# Antibody substitutions against a BlaI/MecI/CopY family regulator

The target is a BlaI/MecI/CopY family transcriptional regulator from Gemmataceae.

Target sequence: MADNRPDLSDTERDVLKALWEHGPCPVRKLLEVFQDQGRLWAYTTLQTLLTRLTGKGYARSEKSGTALNYEATLSKEEFLQDRLTALADDVCDGTSSPLMLALVEGGKLSAQEIEQLRAMLDHLEEEGKKPQKGDR

Starting antibody Fv, with heavy (HC) and light (LC) chains each numbered sequentially: VH: EVQLQESGPGLVKPSQSLSLTCTVTGYSITSPAFWNWLRQLPGNKLEWMGYIEYEGQTFYNPSLKRRISITRDTSKNQFFLQLNSVTTEDTATYYCARPLSYDTFAFGYWGQGTSVTVSS VL: DIQMTQTTSSLSASLGDRVTISCRASQDIDKYLNWYQQKPDGTVKLLIYYTSKLQSGVPSRFSGSGSGTDYSLTISNLDQDDIATYFCQQDFGLPFTFGGGTKLEIK

Folding the sequences together gives this model.
């Protein structure tokens, strides 16, 4: 599997976000979304951006009748994991603990976020205690 | 290495059709890519004319709408330009081109260009 | 259609000089801007894509910059081989469009 998806431009990221919110959907639906945000793009501009996302592996299309519907290939969570992994590989020699420590030490976590993290860590700790082969 | 080469008649009479061939070597035209025609009109005016992509779908410059047709022959690894009802305004150097990859329209591969004159 | 404007149609400079060629888009093109070199014999070569990415085989004395609507190509240490016409092109949206070109002469 190609682990190193190309980087996105700011505009491409905005289109991917719209796919997470509204996909699967045709180009015309996405155009309305951006028009409502004050972005007055031509239909062909958005079509070109979707072609790029598809070529980069972040979107795919499927024919439904006479129209193409686009959807994201990764969920928001999968995208975040993919990007953080690439960053860890690039800067942290493949370890993710420096990234986690940087976020925690930044002091921007709410009490709710701290509790969510605690629950996730507790769940991970419970999985690690189960006796099973290939727990990697 | 990917190479593109234009061929076709250099002189066409007004009101007739201009037909050009781009021969591609080193890459299958059914592999992911966009196959483009461009032209340079007098005064250094480069104009993108349209493309046919690897699944056969076409997109044309609206300025040439109803006059332009881009087709391909996958068995010969060629794609074609047809421009109908030409006038002297269509006198130009014509290029075929392919982007660097399927996720960009930065044209990394160009033919050498072929000069076409539209004259009585 | 997105219009691309190169206001300088020709430019004259000396060997070893540094020149900057400007390109303006009629709307924000989010760095989807490419630069080409056309030699006098008509051959065309990609130099820079996505504003600042240097195409393989292009000397590092070529560089690009810009954002929004304003972009530039810089050629350092001008060489005789740089006699050419330079075009910008946007690939933000169809139809793809080119600037009018800037002809560079050495002397």
């Amino acid at each position: 599997m190609a682990d190193n998806r190309p980087d996105l431009s700011d505009t491409e990221r905005d289109v991917l976000k719209a796919l997470w919110e509204h996909g699967p959907c045709p180009v015309r639906k996405l155009l309305e979304v951006f028009q409502d945000q004050g972005r007055l793009w031509a239909y062909t501009t958005l079509q070109t951006l979707l072609t790029r996302l598809t070529g980069k592996g972040y979107a795919r299309s499927e024919k439904s009748g006479t129209a193409l519907n686009y959807e994201a290939t990764l969920s928001k969570e999968e995208f975040l994991q993919d990007r953080l992994t690439a960053l860890a590989d690039d800067v942290c020699d493949g370890t993710s603990s420096p990234l986690m420590l940087a976020l925690v030490e930044g002091g921007k976590l709410s009490a709710q976020e701290i509790e969510q993290l605690r629950a996730m860590l507790d769940h991970l700790e419970e999985e690690g205690k189960k006796p099973q082969k290939g727990d990697r | 290495e990917v190479q593109l080469q234009e061929s076709g008649p250099g002189l066409v009479k007004p009101s007739q059709s201009l037909s050009l061939t781009c021969t591609v070597t080193g890459y299958s035209i059914t592999s992911p890519a966009f196959w483009n025609w461009l032209r340079q009109l007098p005064g250094n005016k480069l104009e993108w004319m349209g493309y046919i992509e690897y699944e056969g779908q076409t997109f044309y410059n609206p300025s040439l709408k109803r006059r332009i047709s881009i087709t391909r022959d996958t068995s010969k690894n060629q794609f074609f330009l047809q421009l109908n009802s030409v006038t002297t305004e269509d006198t130009a150097t014509y290029y075929c081109a392919r982007p660097l990859s399927y996720d960009t329209f930065a044209f990394g591969y160009w033919g050498q260009g072929t000069s076409v004159t539209v004259s009585s | 259609d997105i219009q691309m404007t190169q206001t300088t149609s020709s430019l004259s400079a000396s060997l070893g000089d540094r020149v900057t060629i400007s390109c303006r888009a009629s709307q924000d093109i989010d760095k989807y801007l490419n630069w080409y070199q056309q030699k006098p014999d008509g051959t065309v070569k990609l130099l820079i894509y996505y504003t600042s990415k240097l195409q393989s085989g292009v000397p590092s004395r070529f560089s690009g910059s810009g954002s929004g609507t304003d972009y530039s190509l810089t050629i350092s240490n001008l060489d005789q081989d740089d006699i050419a016409t330079y075009f910008c092109q946007q690939d933000f949206g169809l139809p793809f469009t080119f600037g009018g070109g800037t002809k560079l002469e050495i002397k």

All structures and binding effects described here are computed predictions, and none is a laboratory measurement.

## The third loops of both chains

The first mutant has glutamate in place of LC Phe92, a CDR-L3 residue that rests against target Thr45. It is predicted to bind far more weakly than the starting design, which remains the parent. No reliable binding pose emerges, perhaps because a charged group is a poor replacement for a nonpolar ring here.

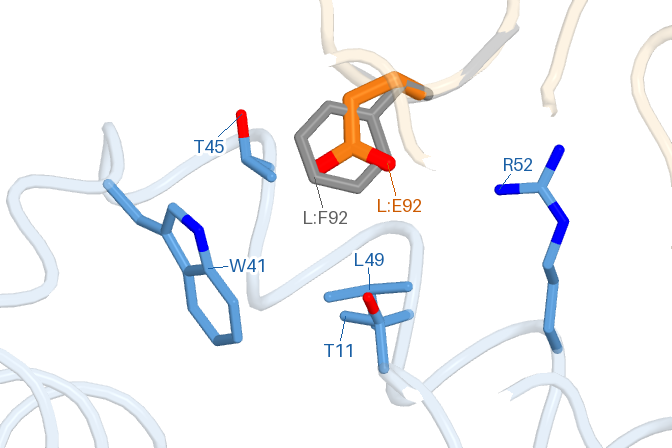
Glutamate (orange) in place of LC Phe92 (gray), overlaid on the parent's pose, with target Thr11, Trp41, Thr45, Leu49 and Arg52 in blue. Only one of the repeated predictions is pictured each time, with dashes for its possible hydrogen bonds; the discussion ignores those that don't recur across predictions.

Next comes lysine in place of LC Gly93, which only grazes target Thr44, Thr45 and Thr48. This mutant underperforms the parent by a wide margin in silico and is dropped. Its placement is uncertain, but a long, positively charged side chain may be hard to accommodate among these neutral threonines.

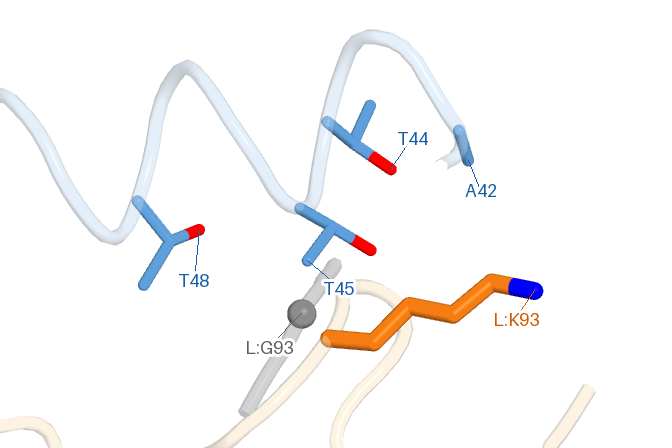
Lysine in place of LC Gly93, with target Ala42, Thr44, Thr45 and Thr48.

In CDR-H3, HC Tyr102 lies against target Gly55 and hydrogen-bonds to its backbone. With glutamate in its place, the antibody is predicted to bind more weakly, so tyrosine stays. The complex cannot be modelled with confidence. Glycine leaves its backbone exposed, and a flat ring plausibly covers that surface better than a carboxylate does.

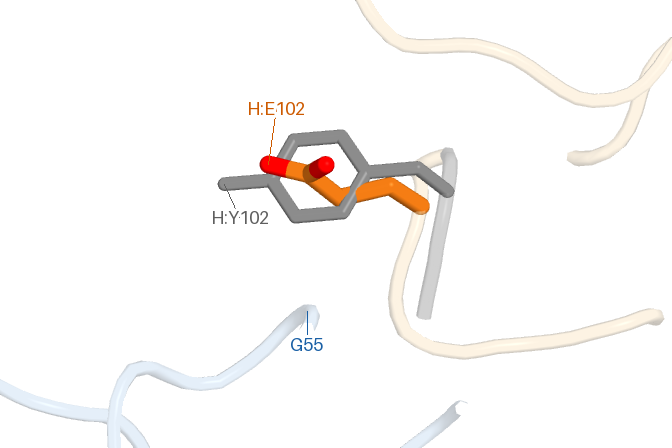
Glutamate in place of HC Tyr102, with target Gly55.

## Around target Arg52 and Ser9

LC Asp91 holds target Arg52 through a salt bridge and a backbone hydrogen bond. Tyrosine in its place underperforms heavily in silico and is discarded. There is no dependable pose to inspect, but a neutral ring cannot form the salt bridge and may also crowd the arginine.

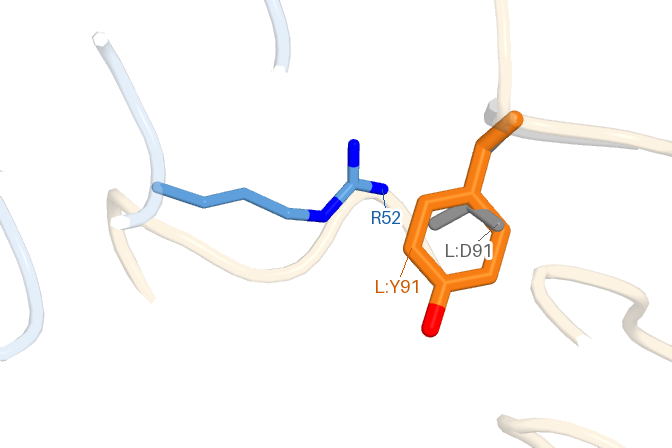
Tyrosine in place of LC Asp91, overlaid on the parent's pose, with target Arg52.

Serine in place of LC Tyr32 alters a CDR-L1 residue that hydrogen-bonds to target Ser9 and Glu12 and presses against target Glu12, Leu49 and Arg52. Predicted binding is much weaker, and the parent stands. The mutant finds no convincing pose, and serine is probably too short to span these partners.

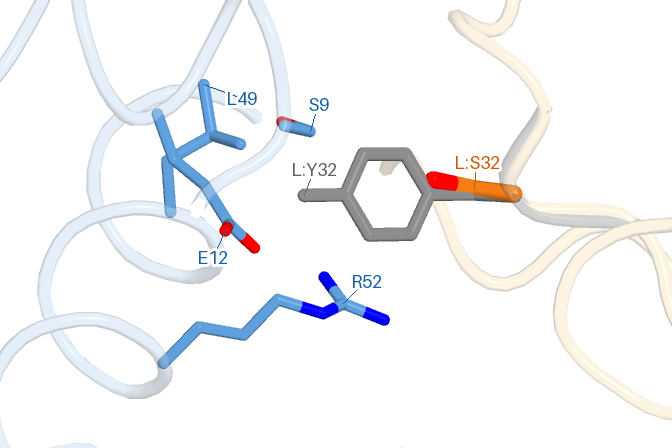
Serine in place of LC Tyr32, overlaid on the parent's pose, with target Ser9, Glu12, Leu49 and Arg52.

In CDR-L2, asparagine goes in place of LC Tyr50, which just brushes target Ser9. The mutant underperforms in silico and is set aside. Its binding geometry is unresolved, and so faint an original contact does not explain the loss.

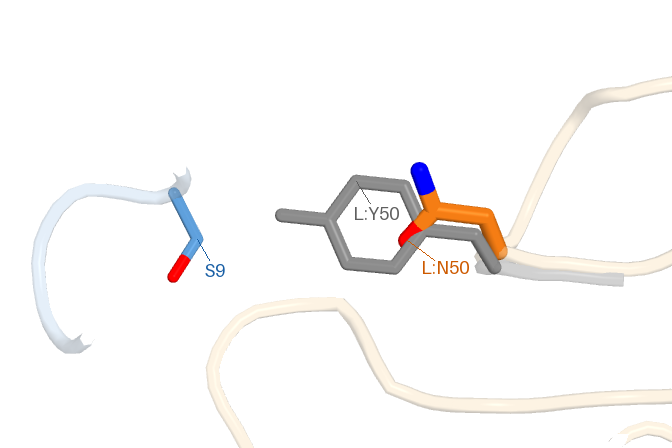
Asparagine in place of LC Tyr50, with target Ser9.

Glutamate in place of LC Asp91 lengthens the salt-bridge partner of target Arg52 by one methylene group. This mutant is predicted to bind far more weakly, so aspartate remains. No trustworthy pose results. Taken with the tyrosine mutant, this suggests that the site needs a short side chain and that negative charge alone is insufficient.

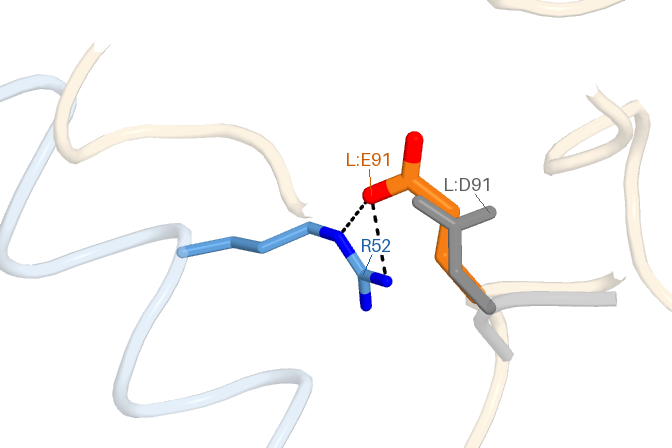
Glutamate in place of LC Asp91, with target Arg52.

## CDR-L3 and the target's threonines

The next substitution is glutamine in place of LC Gly93, which has only glancing contact with target Thr44, Thr45 and Thr48. The mutant is predicted to bind far more tightly and becomes the parent. Glutamine settles against target Ala42 and Thr45 and hydrogen-bonds to the latter. Given the lysine result, added bulk alone is an unlikely explanation. A neutral amide can probably fill the space and pair with threonine without burying a charge.

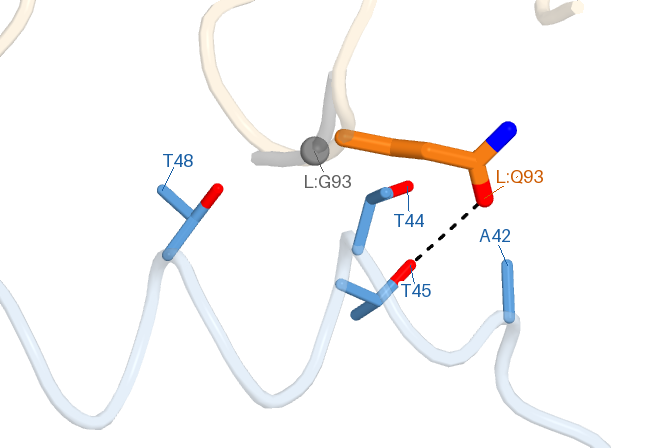
Glutamine in place of LC Gly93, with target Ala42, Thr44, Thr45 and Thr48.

## Aromatic side chains across the interface

In the parent carrying LC Gln93, LC Tyr50 sits against target Ser9. Arginine in place of this tyrosine underperforms in silico and is not kept. It scarcely reaches the serine, although LC Gln93 gains contact with target Thr44. Since asparagine also lost ground, the ring may offer a surface that neither polar replacement supplies.

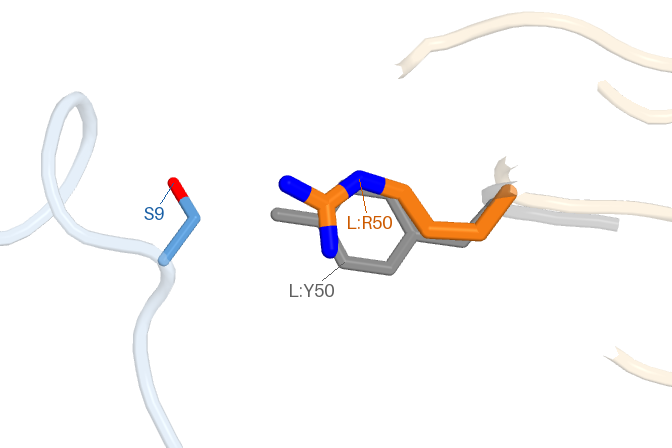
Arginine in place of LC Tyr50, with target Ser9.

LC Tyr32 now hydrogen-bonds to target Ser9 and Glu12 and leans on target Leu49 and Arg52. With asparagine in its place, predicted binding is far weaker, and the parent is retained. The pose is unreliable. Like serine, asparagine can form hydrogen bonds but presumably lacks the necessary reach and surface.

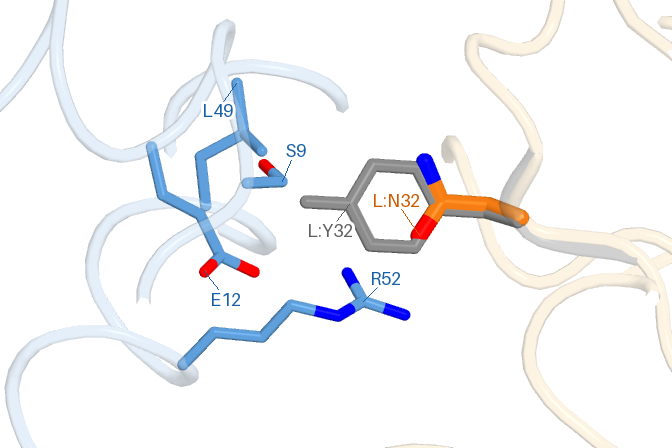
Asparagine in place of LC Tyr32, overlaid on the parent's pose, with target Ser9, Glu12, Leu49 and Arg52.

Phenylalanine in place of LC Tyr32 removes just the hydroxyl from the residue that bonds to target Ser9 and Glu12. The mutant underperforms in silico and is dropped. Its ring contacts target Ser9, Glu12, Leu49 and Arg52, but the hydrogen bonds are gone. The loss is milder than with asparagine, suggesting that both ring and hydroxyl contribute.

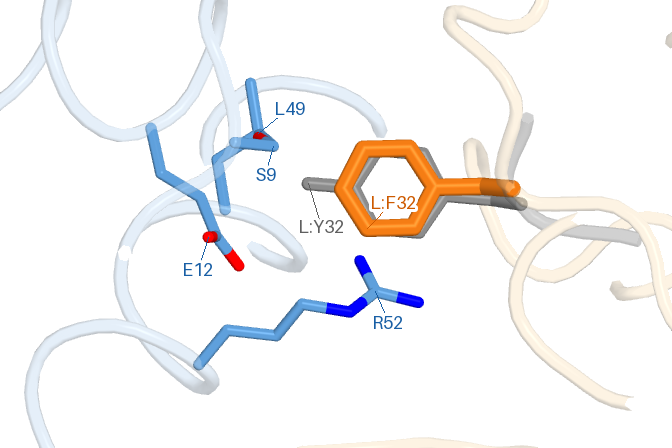
Phenylalanine in place of LC Tyr32, with target Ser9, Glu12, Leu49 and Arg52.

In CDR-H1, glycine goes in place of HC Phe34, which rests on target Thr51. The mutant is predicted to bind more weakly, so phenylalanine stays. Glycine makes no lasting contact, and HC Phe59 loses its hold on target Thr44. Target Thr48 gains a backbone hydrogen bond with LC Phe92 and contact with LC Phe96, apparently too little to offset the missing ring.

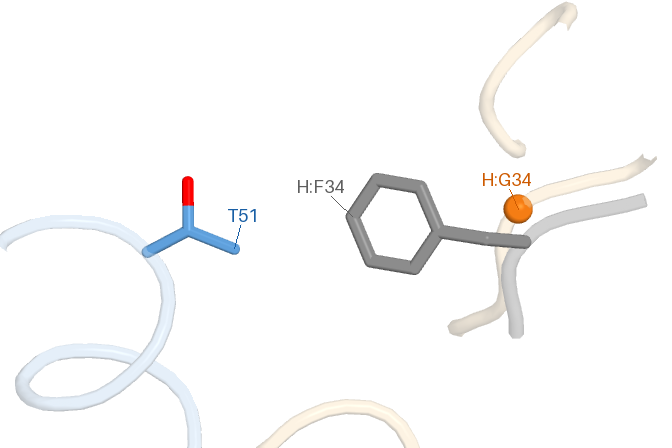
Glycine in place of HC Phe34, with target Thr51.

Glutamate in place of LC Phe92 comes up again, now beside LC Gln93, with the parent's ring still against target Thr45. The mutant greatly underperforms in silico and is discarded. Again no credible pose forms, so the neighbouring glutamine does not seem to make the ring dispensable.

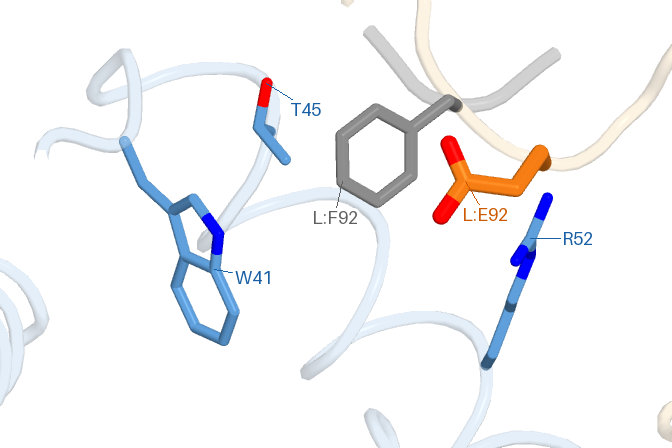
Glutamate in place of LC Phe92, with target Trp41, Thr45 and Arg52.

Asparagine in place of LC Phe92 puts a neutral amide at the same contact with target Thr45. Binding is predicted to be much weaker, and the parent stands. This complex is also poorly defined. Because asparagine is uncharged, loss of the large nonpolar ring is the likeliest common cause at this position.

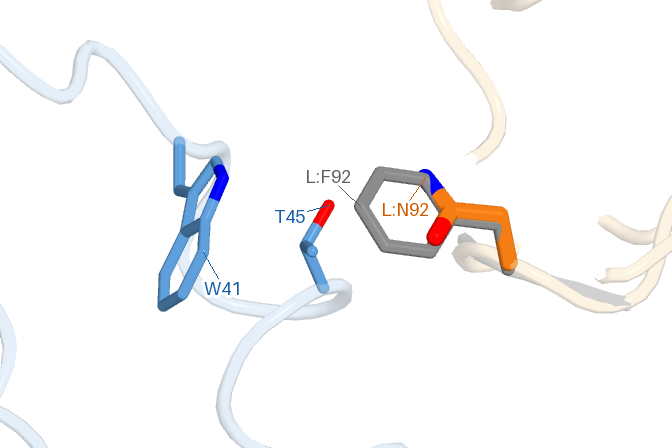
Asparagine in place of LC Phe92, overlaid on the parent's pose, with target Trp41 and Thr45.

## Along CDR-H3

Threonine goes in place of HC Pro99, which has no persistent contact with the target. The mutant outperforms the parent in silico and replaces it. Threonine makes no lasting contact either, but HC Phe105 now meets target Arg52, while target Thr48 gains a backbone hydrogen bond with LC Phe92 and contact with LC Leu94. The effect appears indirect: removing proline's backbone constraint may let the loops seat differently.

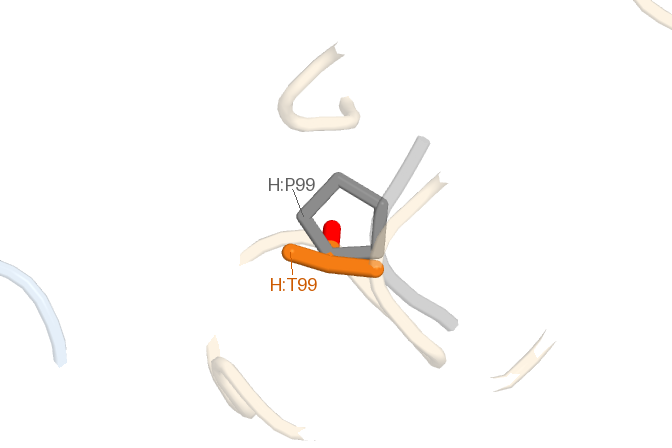
Threonine in place of HC Pro99, with no target residue near enough to draw.

In this parent, HC Tyr102 lies against target Gly55 without its earlier hydrogen bond. Phenylalanine in its place performs about equally in silico, and the parent is kept. The new ring makes the same contact. Alongside the glutamate result, this suggests that the ring matters here and the hydroxyl adds little.

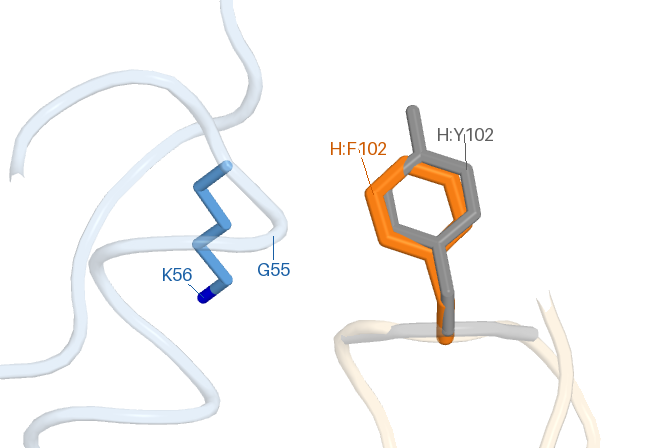
Phenylalanine in place of HC Tyr102, with target Gly55 and Lys56.

## The interface as a whole

The best design carries glutamine in place of LC Gly93 and threonine in place of HC Pro99. It is predicted to bind far more tightly than the starting antibody, and its interface is modelled with moderate confidence.

Its sequence: VH: EVQLQESGPGLVKPSQSLSLTCTVTGYSITSPAFWNWLRQLPGNKLEWMGYIEYEGQTFYNPSLKRRISITRDTSKNQFFLQLNSVTTEDTATYYCARTLSYDTFAFGYWGQGTSVTVSS VL: DIQMTQTTSSLSASLGDRVTISCRASQDIDKYLNWYQQKPDGTVKLLIYYTSKLQSGVPSRFSGSGSGTDYSLTISNLDQDDIATYFCQQDFQLPFTFGGGTKLEIK

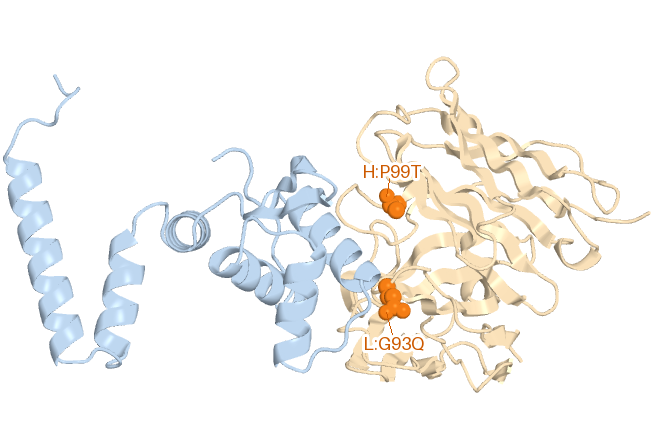
The whole final complex, with the target pale blue, the binder pale orange and the substituted side chains as orange spheres.

The predictions favor an interface anchored by the light chain. It calls for a short acidic side chain at LC 91 to pair with target Arg52, and tyrosine at LC 32 to cover target Leu49 and Arg52 while bonding to target Ser9 and Glu12. Phenylalanine suits LC 92, where it ends up against target Trp41, Thr45 and Leu49, and neutral glutamine suits LC 93, beside target Ala42 and Thr45.

Around this core, they favor aromatic rings at LC 50, HC 34 and HC 102, facing target Ser9, Thr51 and Gly55 respectively, and threonine over proline at HC 99. They disfavor trading the contacting rings for small or charged residues, removing the hydroxyl of LC Tyr32, placing lysine at LC 93, and enlarging LC Asp91, even when its charge is preserved.